How can an antibody cover a helix of small, greasy side chains while satisfying the polar glutamines among them, and also reach the neighbouring strands and loops? That is the problem posed by this site on a tail fiber assembly protein from an unclassified Rahnella.

Target: MAKKIRLPRTADINKYIDCDVKTDNGEFVPFTAVPGDSLGDEIYQKAKAGEYGVVSIAPSAGYAWNGKKWAAVPLAQLVATAELQRNALFTKAAESMAPLQDAVDIDEATDKELATLSTWKKYRVALNRLDLSVAPDITWPEMPTDVA

Starting antibody Fv: VH: EVKLHQSGAELVNPGASVKISCKAPGYNILASPVEWVKQRPGHGLEWIGEIAPVLDATNYNEKFKDKATFTADTSSNTAYMQLSSLTSDDSAVYYCAKWAFMYWGQGTTVTVSS VL: DIELTQSPSSMYASLGERVTITCKASQDDSKYFNWFQQKPGKSPKTLIYHIDRLADGVPSRFSGSGSGQDYSLIISSLEFEDMGIYYCLQYYDGLITFGGGTKLELK

Backbone model:
């Protein structure tokens, strides 16, 4: 913590400030300073007060930190990123549905299992219908939770 | 130029596990899935899988489904890959990437020895 | 089965020469196709995304093209700093596949 700190940046200054912190071997590594955290609170407060320079604020959701500044992610890469995310969500849905469908297939599904299966089917339909060309401004459907 | 920061090199025994970290500084680890890639010496790049940290949605290359486990800690902007039951075939450099492979970590060398 | 066949596996070229590296996908109309450069001891660096779009900071001598199953990376006039290993990548049907790589060496 007595090491040099640089490049304060954030997408939401009230939640966190990322900085690069110099290690004992001289390399800078990223550190996420969070208010109220035992390790990071001092760095967060000092960074917010401007002690490590002006905090660089992300212009919008389509920007990524490139090591030195916020850089726009090209639209084609934002769409590709959204495709990768949708695919991970499809996989999770399929895994959650498989044992429920097995219960249906052997005529042993409970009412709870049927309701849960229906909720996951609706989720998968919603994912399939998303317009990913508007990335990053996508409204992701809420993932189901277990039906009680 | 390295945009993501990975944990340091690991020297581990056969049968052990290792957990590699990938710190995604900047806006939010949730903004993009984290991809994991293996590169053995003299071999090419091999996709292990991905995690979409929003809801811990994972997608594994079938080859690695019993080898790798992905997690993420959104409060620290850090993703993790655990490799289990290590053998000499697991000795490799492991990379994380984000934004559909636009940004990469520096790599983590895992060496499995006796 | 989804495969991505990259050619050649290695090659020698002279400064100023036009270099072409190819990848053949096993499926038509790959959704996303990228090219990467890897220097010894370094992580891969994105050169081309979305088949033919230049990544930030990549020299204009690099270009990409392709459709259907056939994709190419072209270096119009080889420079010394272009030595390294080149990889293609496709995303198709939920899977990410890398080509086997092309080692580019100075003649």
């Amino acid at each position: 913590m007595a090491k040099k700190i640089r490049l304060p940046r954030t997408a939401d200054i009230n939640k966190y400030i990322d900085c690069d912190v110099k290690t004992d071997n001289g390399e800078f590594v990223p550190f996420t300073a969070v208010p109220g955290d035992s390790l990071g609170d001092e760095i967060y407060q000092k960074a917010k007060a401007g002690e490590y320079g002006v905090v660089s604020i992300a212009p919008s959701a389509g920007y990524a930190w490139n090591g030195k500044k916020w850089a726009a992610v090209p639209l084609a890469q934002l769409v590709a990123t959204a495709e990768l995310q949708r695919n991970a969500l499809f996989t999770k849905a399929a895994e959650s549905m498989a044992p429920l469908q097995d219960a249906v297939d052997i005529d042993e599904a409970t009412d709870k299992e049927l309701a849960t299966l229906s909720t996951w089917k609706k989720y998968r339909v919603a994912l399939n219908r998303l317009d990913l060309s508007v990335a990053p401004d996508i409204t992701w459907p809420e993932m189901p939770t277990d039906v009680a | 130029e390295v945009k993501l920061h990975q944990s340091g090199a690991e020297l581990v025994n056969p049968g052990a596990s290792v957990k590699i970290s990938c710190k995604a500084p900047g806006y939010n680890i949730l903004a993009s899935p984290v991809e994991w890639v293996k590169q053995r010496p003299g071999h090419g790049l091999e996709w292990i899988g991905e995690i979409a940290p929003v809801l811990d949605a994972t997608n594994y290359n079938e080859k690695f489904k019993d080898k790798a486990t992905f997690t993420a800690d959104t409060s620290s902007n850090t993703a993790y890959m655990q490799l289990s039951s290590l053998t000499s075939d697991d000795s490799a450099v492991y990379y994380c990437a984000k934004w559909a492979f636009m940004y990469w970590g520096q790599g983590t060398t895992v060496t499995v020895s006796s | 089965d989804i495969e991505l066949t990259q050619s050649p596996s290695s090659m020698y070229a002279s400064l100023g020469e036009r270099v072409t590296i190819t990848c053949k996908a096993s499926q038509d109309d790959s959704k996303y196709f990228n090219w990467f450069q890897q220097k010894p001891g370094k992580s891969p660096k994105t050169l081309i995304y979305h088949i033919d779009r230049l990544a930030d900071g990549v020299p204009s001598r690099f270009s990409g093209s392709g459709s259907g199953q056939d994709y190419s990376l072209i270096i119009s006039s080889l420079e010394f700093e272009d030595m390294g290993i080149y990889y293609c990548l496709q995303y198709y049907d939920g899977l990410i596949t890398f080509g086997g790589g092309t080692k580019l060496e100075l003649k």

Every structure here is predicted, and every outcome is inferred from those predictions, not measured. Antibody residues are marked heavy or light and numbered sequentially along each chain; unmarked residues are the target's.

## Candidate 1

What follows from heavy G to N at position 26, S to D at 32 and Y to F at 103, with light G to N at 94? The glycine backbones hydrogen-bond to D18 and N87 respectively, the serine grazes T81, and the tyrosine rests on A64 and N66.

The candidate ranks far worse than the start, which remains the reference. No reliable pose emerges; perhaps the loops need glycine's flexibility.

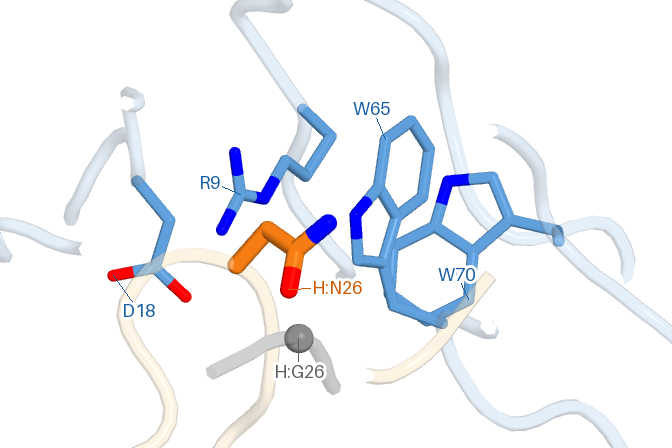
Heavy G to N at 26, overlaid on the reference pose (old gray, new orange), with target R9, D18, W65 and W70 in blue. Only one of the repeated predictions is pictured each time, with dashes for its possible hydrogen bonds; the discussion ignores those that don't recur across predictions.

## Candidate 2

What about heavy P to T at position 33, A to L at 100 and M to E at 102, with light Y to L at 91? The CDR-H1 proline touches L84 and Q85. In CDR-H3, the alanine meets Q77 and A80, the methionine P74 and Q77. The CDR-L3 tyrosine covers E83 and L84.

This ranks better and becomes the reference. The glutamate hydrogen-bonds to Q77, light L91 lies against A80 and L84, and the other two keep their partners. Matching polar with polar and greasy with greasy plausibly helps, though no change is isolated.

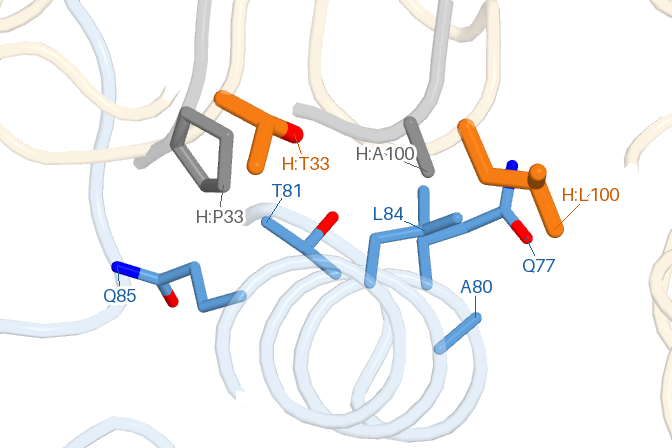
Heavy A to L at 100 and P to T at 33, with Q77, A80, L84 and Q85.

## Candidate 3

How do heavy E to D at position 35 and Y to R at 103 fare? The CDR-H1 glutamate grazes L84; the CDR-H3 tyrosine lies along A64, W65 and N66, bonding to A64's backbone.

They score far below the reference. The pose shifts, the arginine finds no steady partner, and the aspartate approaches D37, where like charges probably repel.

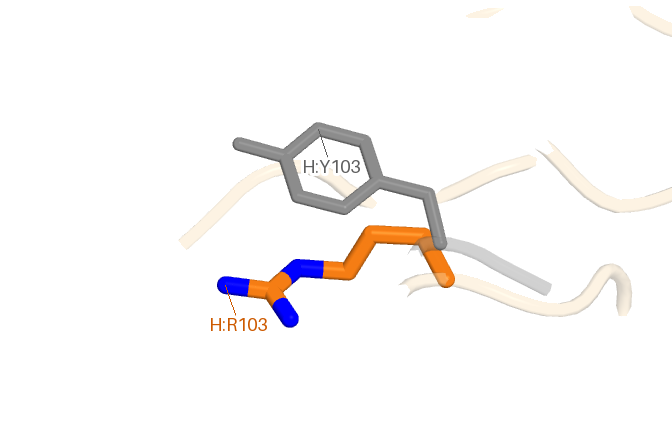
Heavy Y to R at 103, with the reference overlaid on the new pose.

## Candidate 4

What comes of light Y to L at position 32 and N to Q at 34, both in CDR-L1? The tyrosine spans V79, A80 and E83; the asparagine just reaches Q77.

The pair ranks far worse. Glutamine hydrogen-bonds to Q77, but leucine covers only A80, suggesting the bond cannot replace the ring's broad contact.

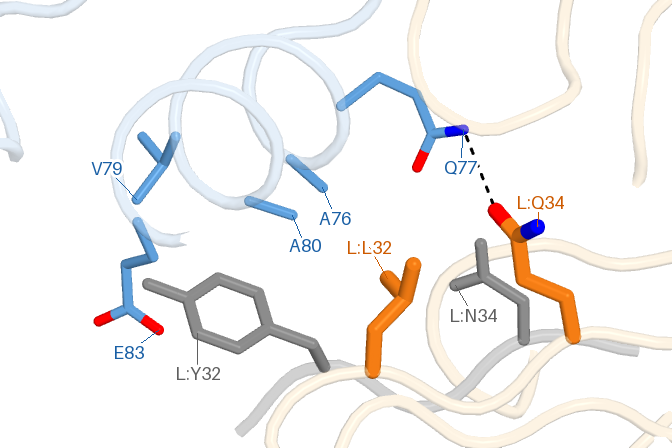
Light Y to L at 32 and N to Q at 34, with Q77, V79, A80 and E83.

## Candidate 5

Where do heavy E to I at position 35 and E to T at 102 lead? The first glutamate skims L84; the second hydrogen-bonds to Q77.

The candidate scores above the reference and replaces it. Isoleucine settles against L84, threonine keeps the Q77 bond, and heavy T33 now hydrogen-bonds to Q85. Removing a charge beside greasy L84 may help, though either change could contribute.

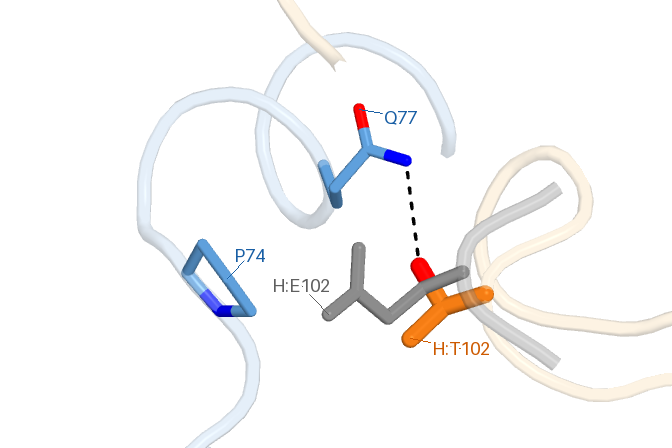
Heavy E to T at 102, with P74 and Q77.

## Candidate 6

What happens with heavy G to E at position 26, L to D at 30 and T to L at 102, plus light Y to S at 32? The glycine brushes Y16, W65 and W70, the leucine Q85, P136 and W140. The threonine bonds to Q77, and the tyrosine covers V79, A80 and E83.

This ranks far worse and docks differently. Neither acid finds a steady partner, while the new leucine grazes K15 and the serine G36. Losing helix contacts from both chains may explain the move.

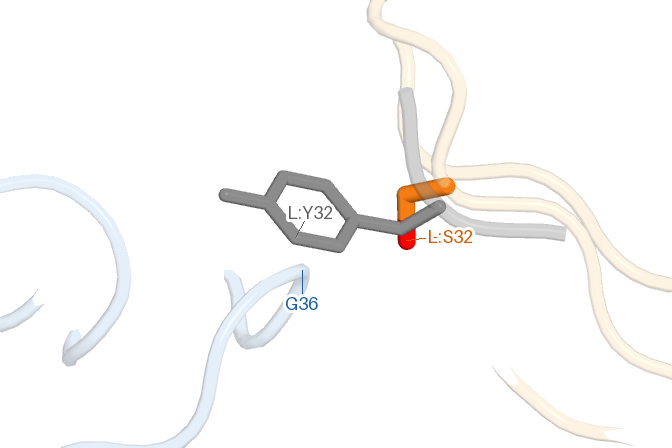
Light Y to S at 32 near G36, with the reference overlaid on the new pose.

## Candidate 7

And heavy I to F at position 35 and Y to R at 103, with light N to Q at 34 and I to V at 96? Both isoleucines contact L84, the tyrosine lines A64 through N66, and the asparagine skims Q77.

The result scores far below the reference. Without a trustworthy pose, contacts cannot explain why.

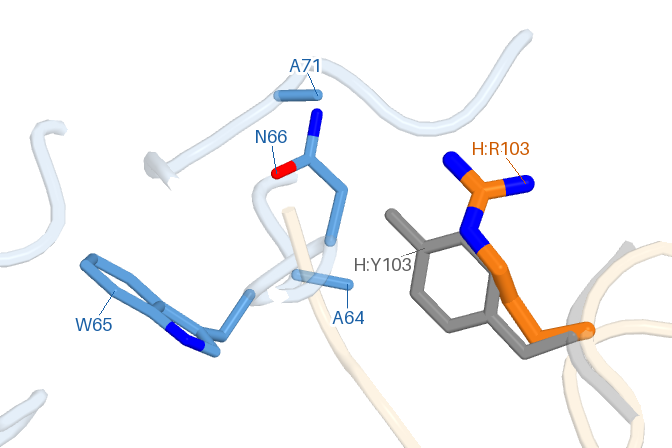
Heavy Y to R at 103, overlaid on the reference pose, with A64, W65 and N66.

## Candidate 8

What do heavy S to L at position 32 and E to P at 50 do alongside light L to V at 91 and D to Y at 93? Light L91 sits against A80 and L84; the others brush Q85, L84 and N87 respectively.

They rank far worse, and the pose is uncertain. Proline might distort the backbone at the start of CDR-H2.

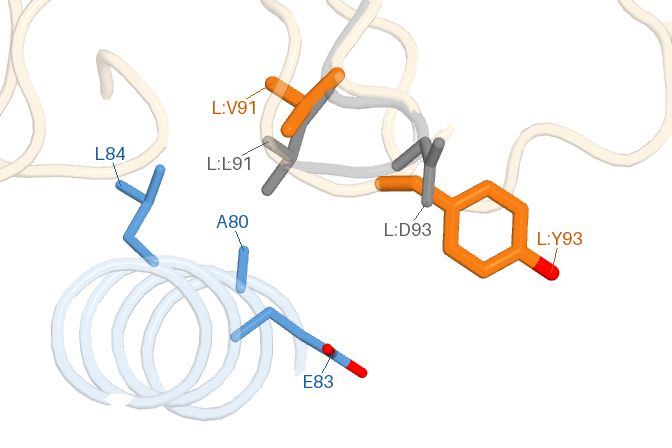
Light L to V at 91 and D to Y at 93, overlaid on the reference pose, with A80, E83 and L84.

## Candidate 9

How about heavy L to Q at position 30 and T to S at 33, with light Y to L at 32 and G to T at 94? The leucine skims Q85, P136 and W140, and the threonine bonds to Q85. The tyrosine spans V79, A80 and E83; the glycine grazes N87.

This scores far below the reference. Light T94 gains contact with N87, but both new heavy residues touch only lightly and light L32 covers just A80. The lost ring and Q85 bond are likely costs.

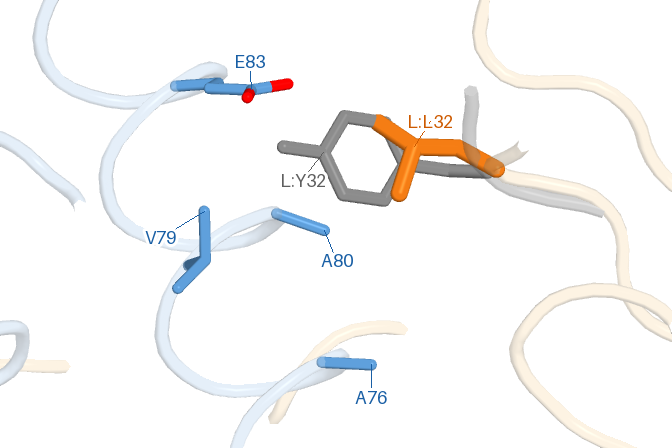
Light Y to L at 32, with V79, A80 and E83.

## Candidate 10

What results from heavy Y to F at position 27 and light L to K at 91? The CDR-H1 tyrosine's backbone bonds to Y16; the leucine meets A80 and L84.

The pair ranks far worse. In a different pose, phenylalanine has no steady contact and lysine meets G36 and S38. A charge probably suits the original greasy patch poorly.

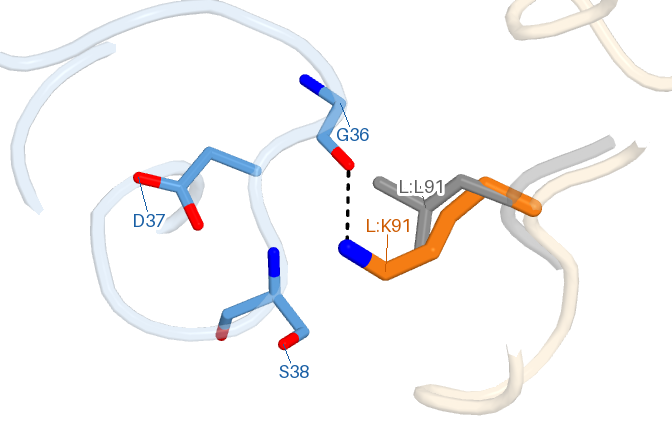
Light L to K at 91 near G36, D37 and S38, with the reference overlaid on the new pose.

## Candidate 11

What if the heavy chain takes Y to Q at position 27, S to H at 32, W to Y at 99 and Y to M at 103? The CDR-H3 tryptophan nestles among A64, V73, L78 and T81. The others touch Y16, Q85 and A64 through N66 respectively.

It ranks worse and docks differently. Histidine meets T32, the new tyrosine meets V34, G36 and D37, and the others lack steady partners. Replacing both rings beside A64 may release the original pose.

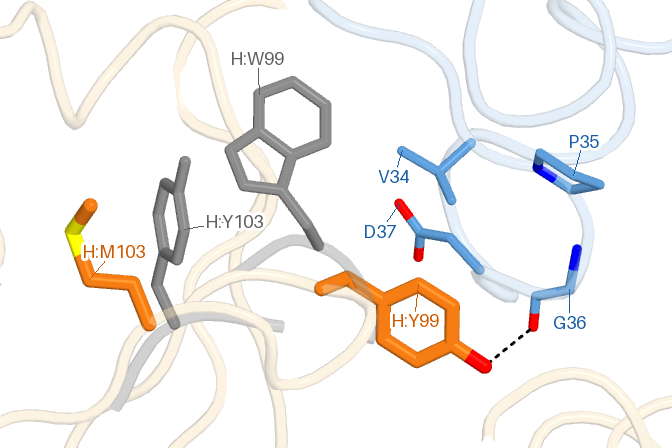
Heavy W to Y at 99 and Y to M at 103 near V34 through D37, with the reference overlaid on the new pose.

## Candidate 12

How do heavy W to F at position 99 and light Y to L at 49 compare? The tryptophan occupies that same pocket; the framework tyrosine covers P74, A76 and Q77.

They score below the reference. Phenylalanine stays in the pocket but loses T81, and leucine retains only Q77. Both smaller side chains seem to cover too little.

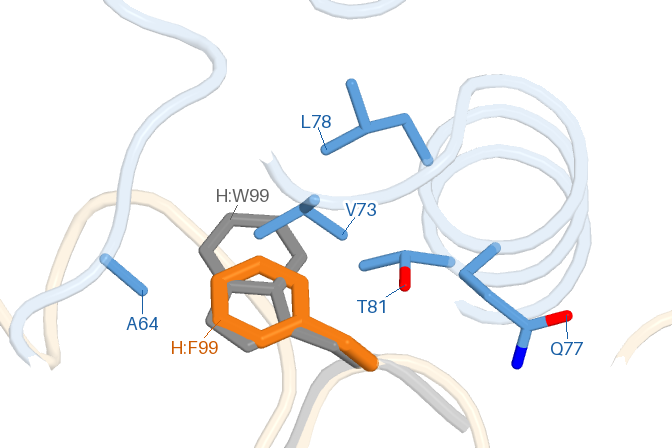
Heavy W to F at 99, with A64, V73, L78 and T81.

## Candidate 13

What of heavy E to V at position 50 and W to N at 99, with light Y to I at 49 and G to L at 94? The glutamate grazes L84 and the glycine N87, while both aromatics contact Q77 and its surroundings.

The candidate ranks worse, with a shifted pose. Leucine reaches E83 and N87, but valine has no steady contact, isoleucine only skims P74 and Q77, and asparagine keeps just the backbone bond to Q77. Emptying the tryptophan's pocket probably contributes.

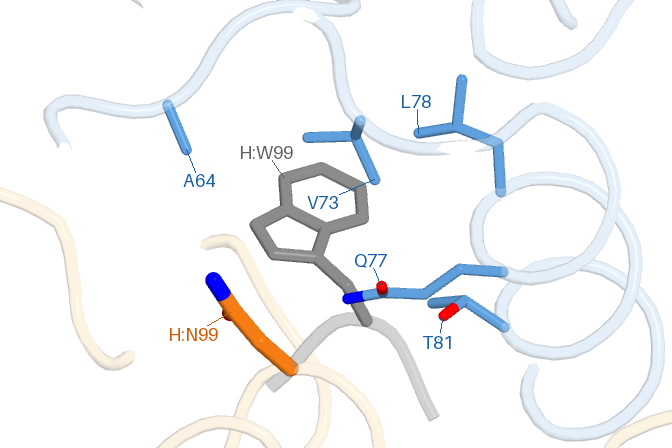
Heavy W to N at 99, with A64, V73, Q77, L78 and T81.

## Candidate 14

What if heavy W to K at position 99 joins the heavy reversions T to P at 33, I to E at 35 and L to A at 100? The tryptophan fills its pocket; the others contact Q85, L84, A80 and Q77 along the helix.

This scores below the reference. The antibody relocates: lysine meets V34, proline F31 and D37, and alanine G36 and D37, while glutamate sits near like-charged D37. Lost hydrophobic packing is a plausible cause.

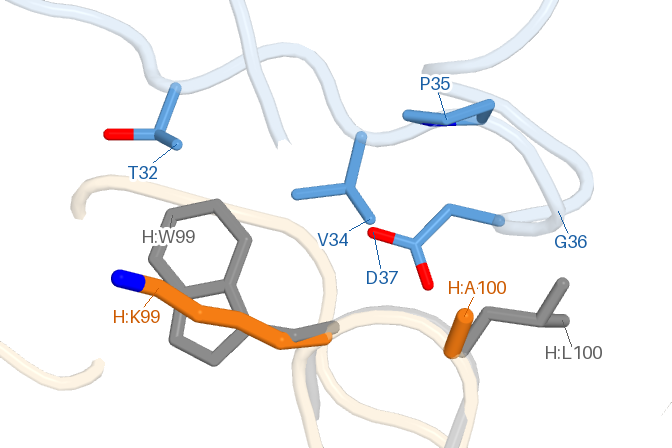
Heavy W to K at 99 and L to A at 100 near V34 through D37, with the reference overlaid on the new pose.

## Candidate 15

Where do heavy Y to F at position 27 and T to F at 102 land? The tyrosine's backbone bonds to Y16, and the threonine bonds to Q77.

They rank far worse. The pose changes, and neither phenylalanine holds a contact. The missing Q77 bond may matter, but this change at heavy 27 also accompanies a different pose in candidate 10.

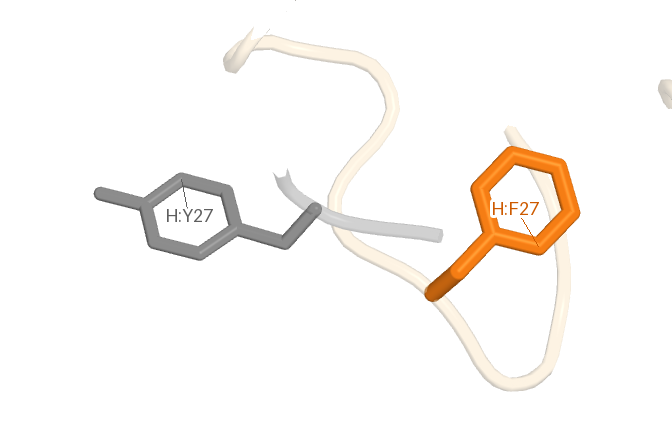
Heavy Y to F at 27, with the reference overlaid on the new pose.

## Candidate 16

What do heavy E to D at position 50 and light L to I at 91 bring? The glutamate brushes L84; the leucine presses against A80 and L84.

The pair scores far below the reference. Both new residues merely graze L84. Isoleucine branches nearer the backbone and may fit less well, though the shorter acid could share responsibility.

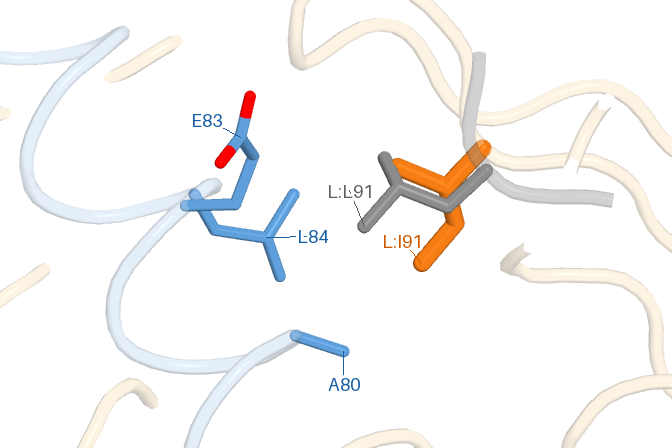
Light L to I at 91, with A80, E83 and L84.

## What does this target want?

Candidate 5 is the best overall, ranking far better than the start with a confidently predicted interface. It carries heavy T33, I35, L100 and T102, and light L91.

Final sequence: VH: EVKLHQSGAELVNPGASVKISCKAPGYNILASTVIWVKQRPGHGLEWIGEIAPVLDATNYNEKFKDKATFTADTSSNTAYMQLSSLTSDDSAVYYCAKWLFTYWGQGTTVTVSS VL: DIELTQSPSSMYASLGERVTITCKASQDDSKYFNWFQQKPGKSPKTLIYHIDRLADGVPSRFSGSGSGQDYSLIISSLEFEDMGIYYCLQLYDGLITFGGGTKLELK

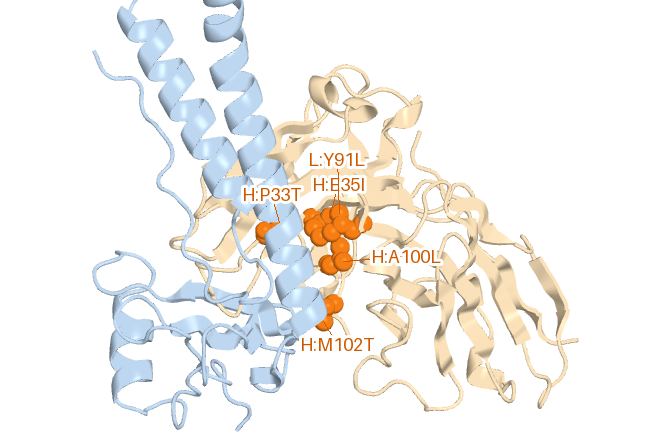
The final complex, target pale blue and binder pale orange, with side chains changed from the start as orange spheres.

The predictions favor aliphatic side chains over A80 and L84, supplied by heavy I35 and L100 and light L91 and I96. They favor small hydrogen-bonding partners for the glutamines: heavy T33 for Q85 and heavy T102 for Q77. Around these they favor broad aromatics, with heavy W99 in its pocket, heavy Y103 along A64 through N66, and light Y32 and Y49 against the helix.

Because the changes come in groups, individual lessons remain inferences. Still, the predictions argue against replacing those rings, putting charge beside L84, or assuming that similar side chains are interchangeable.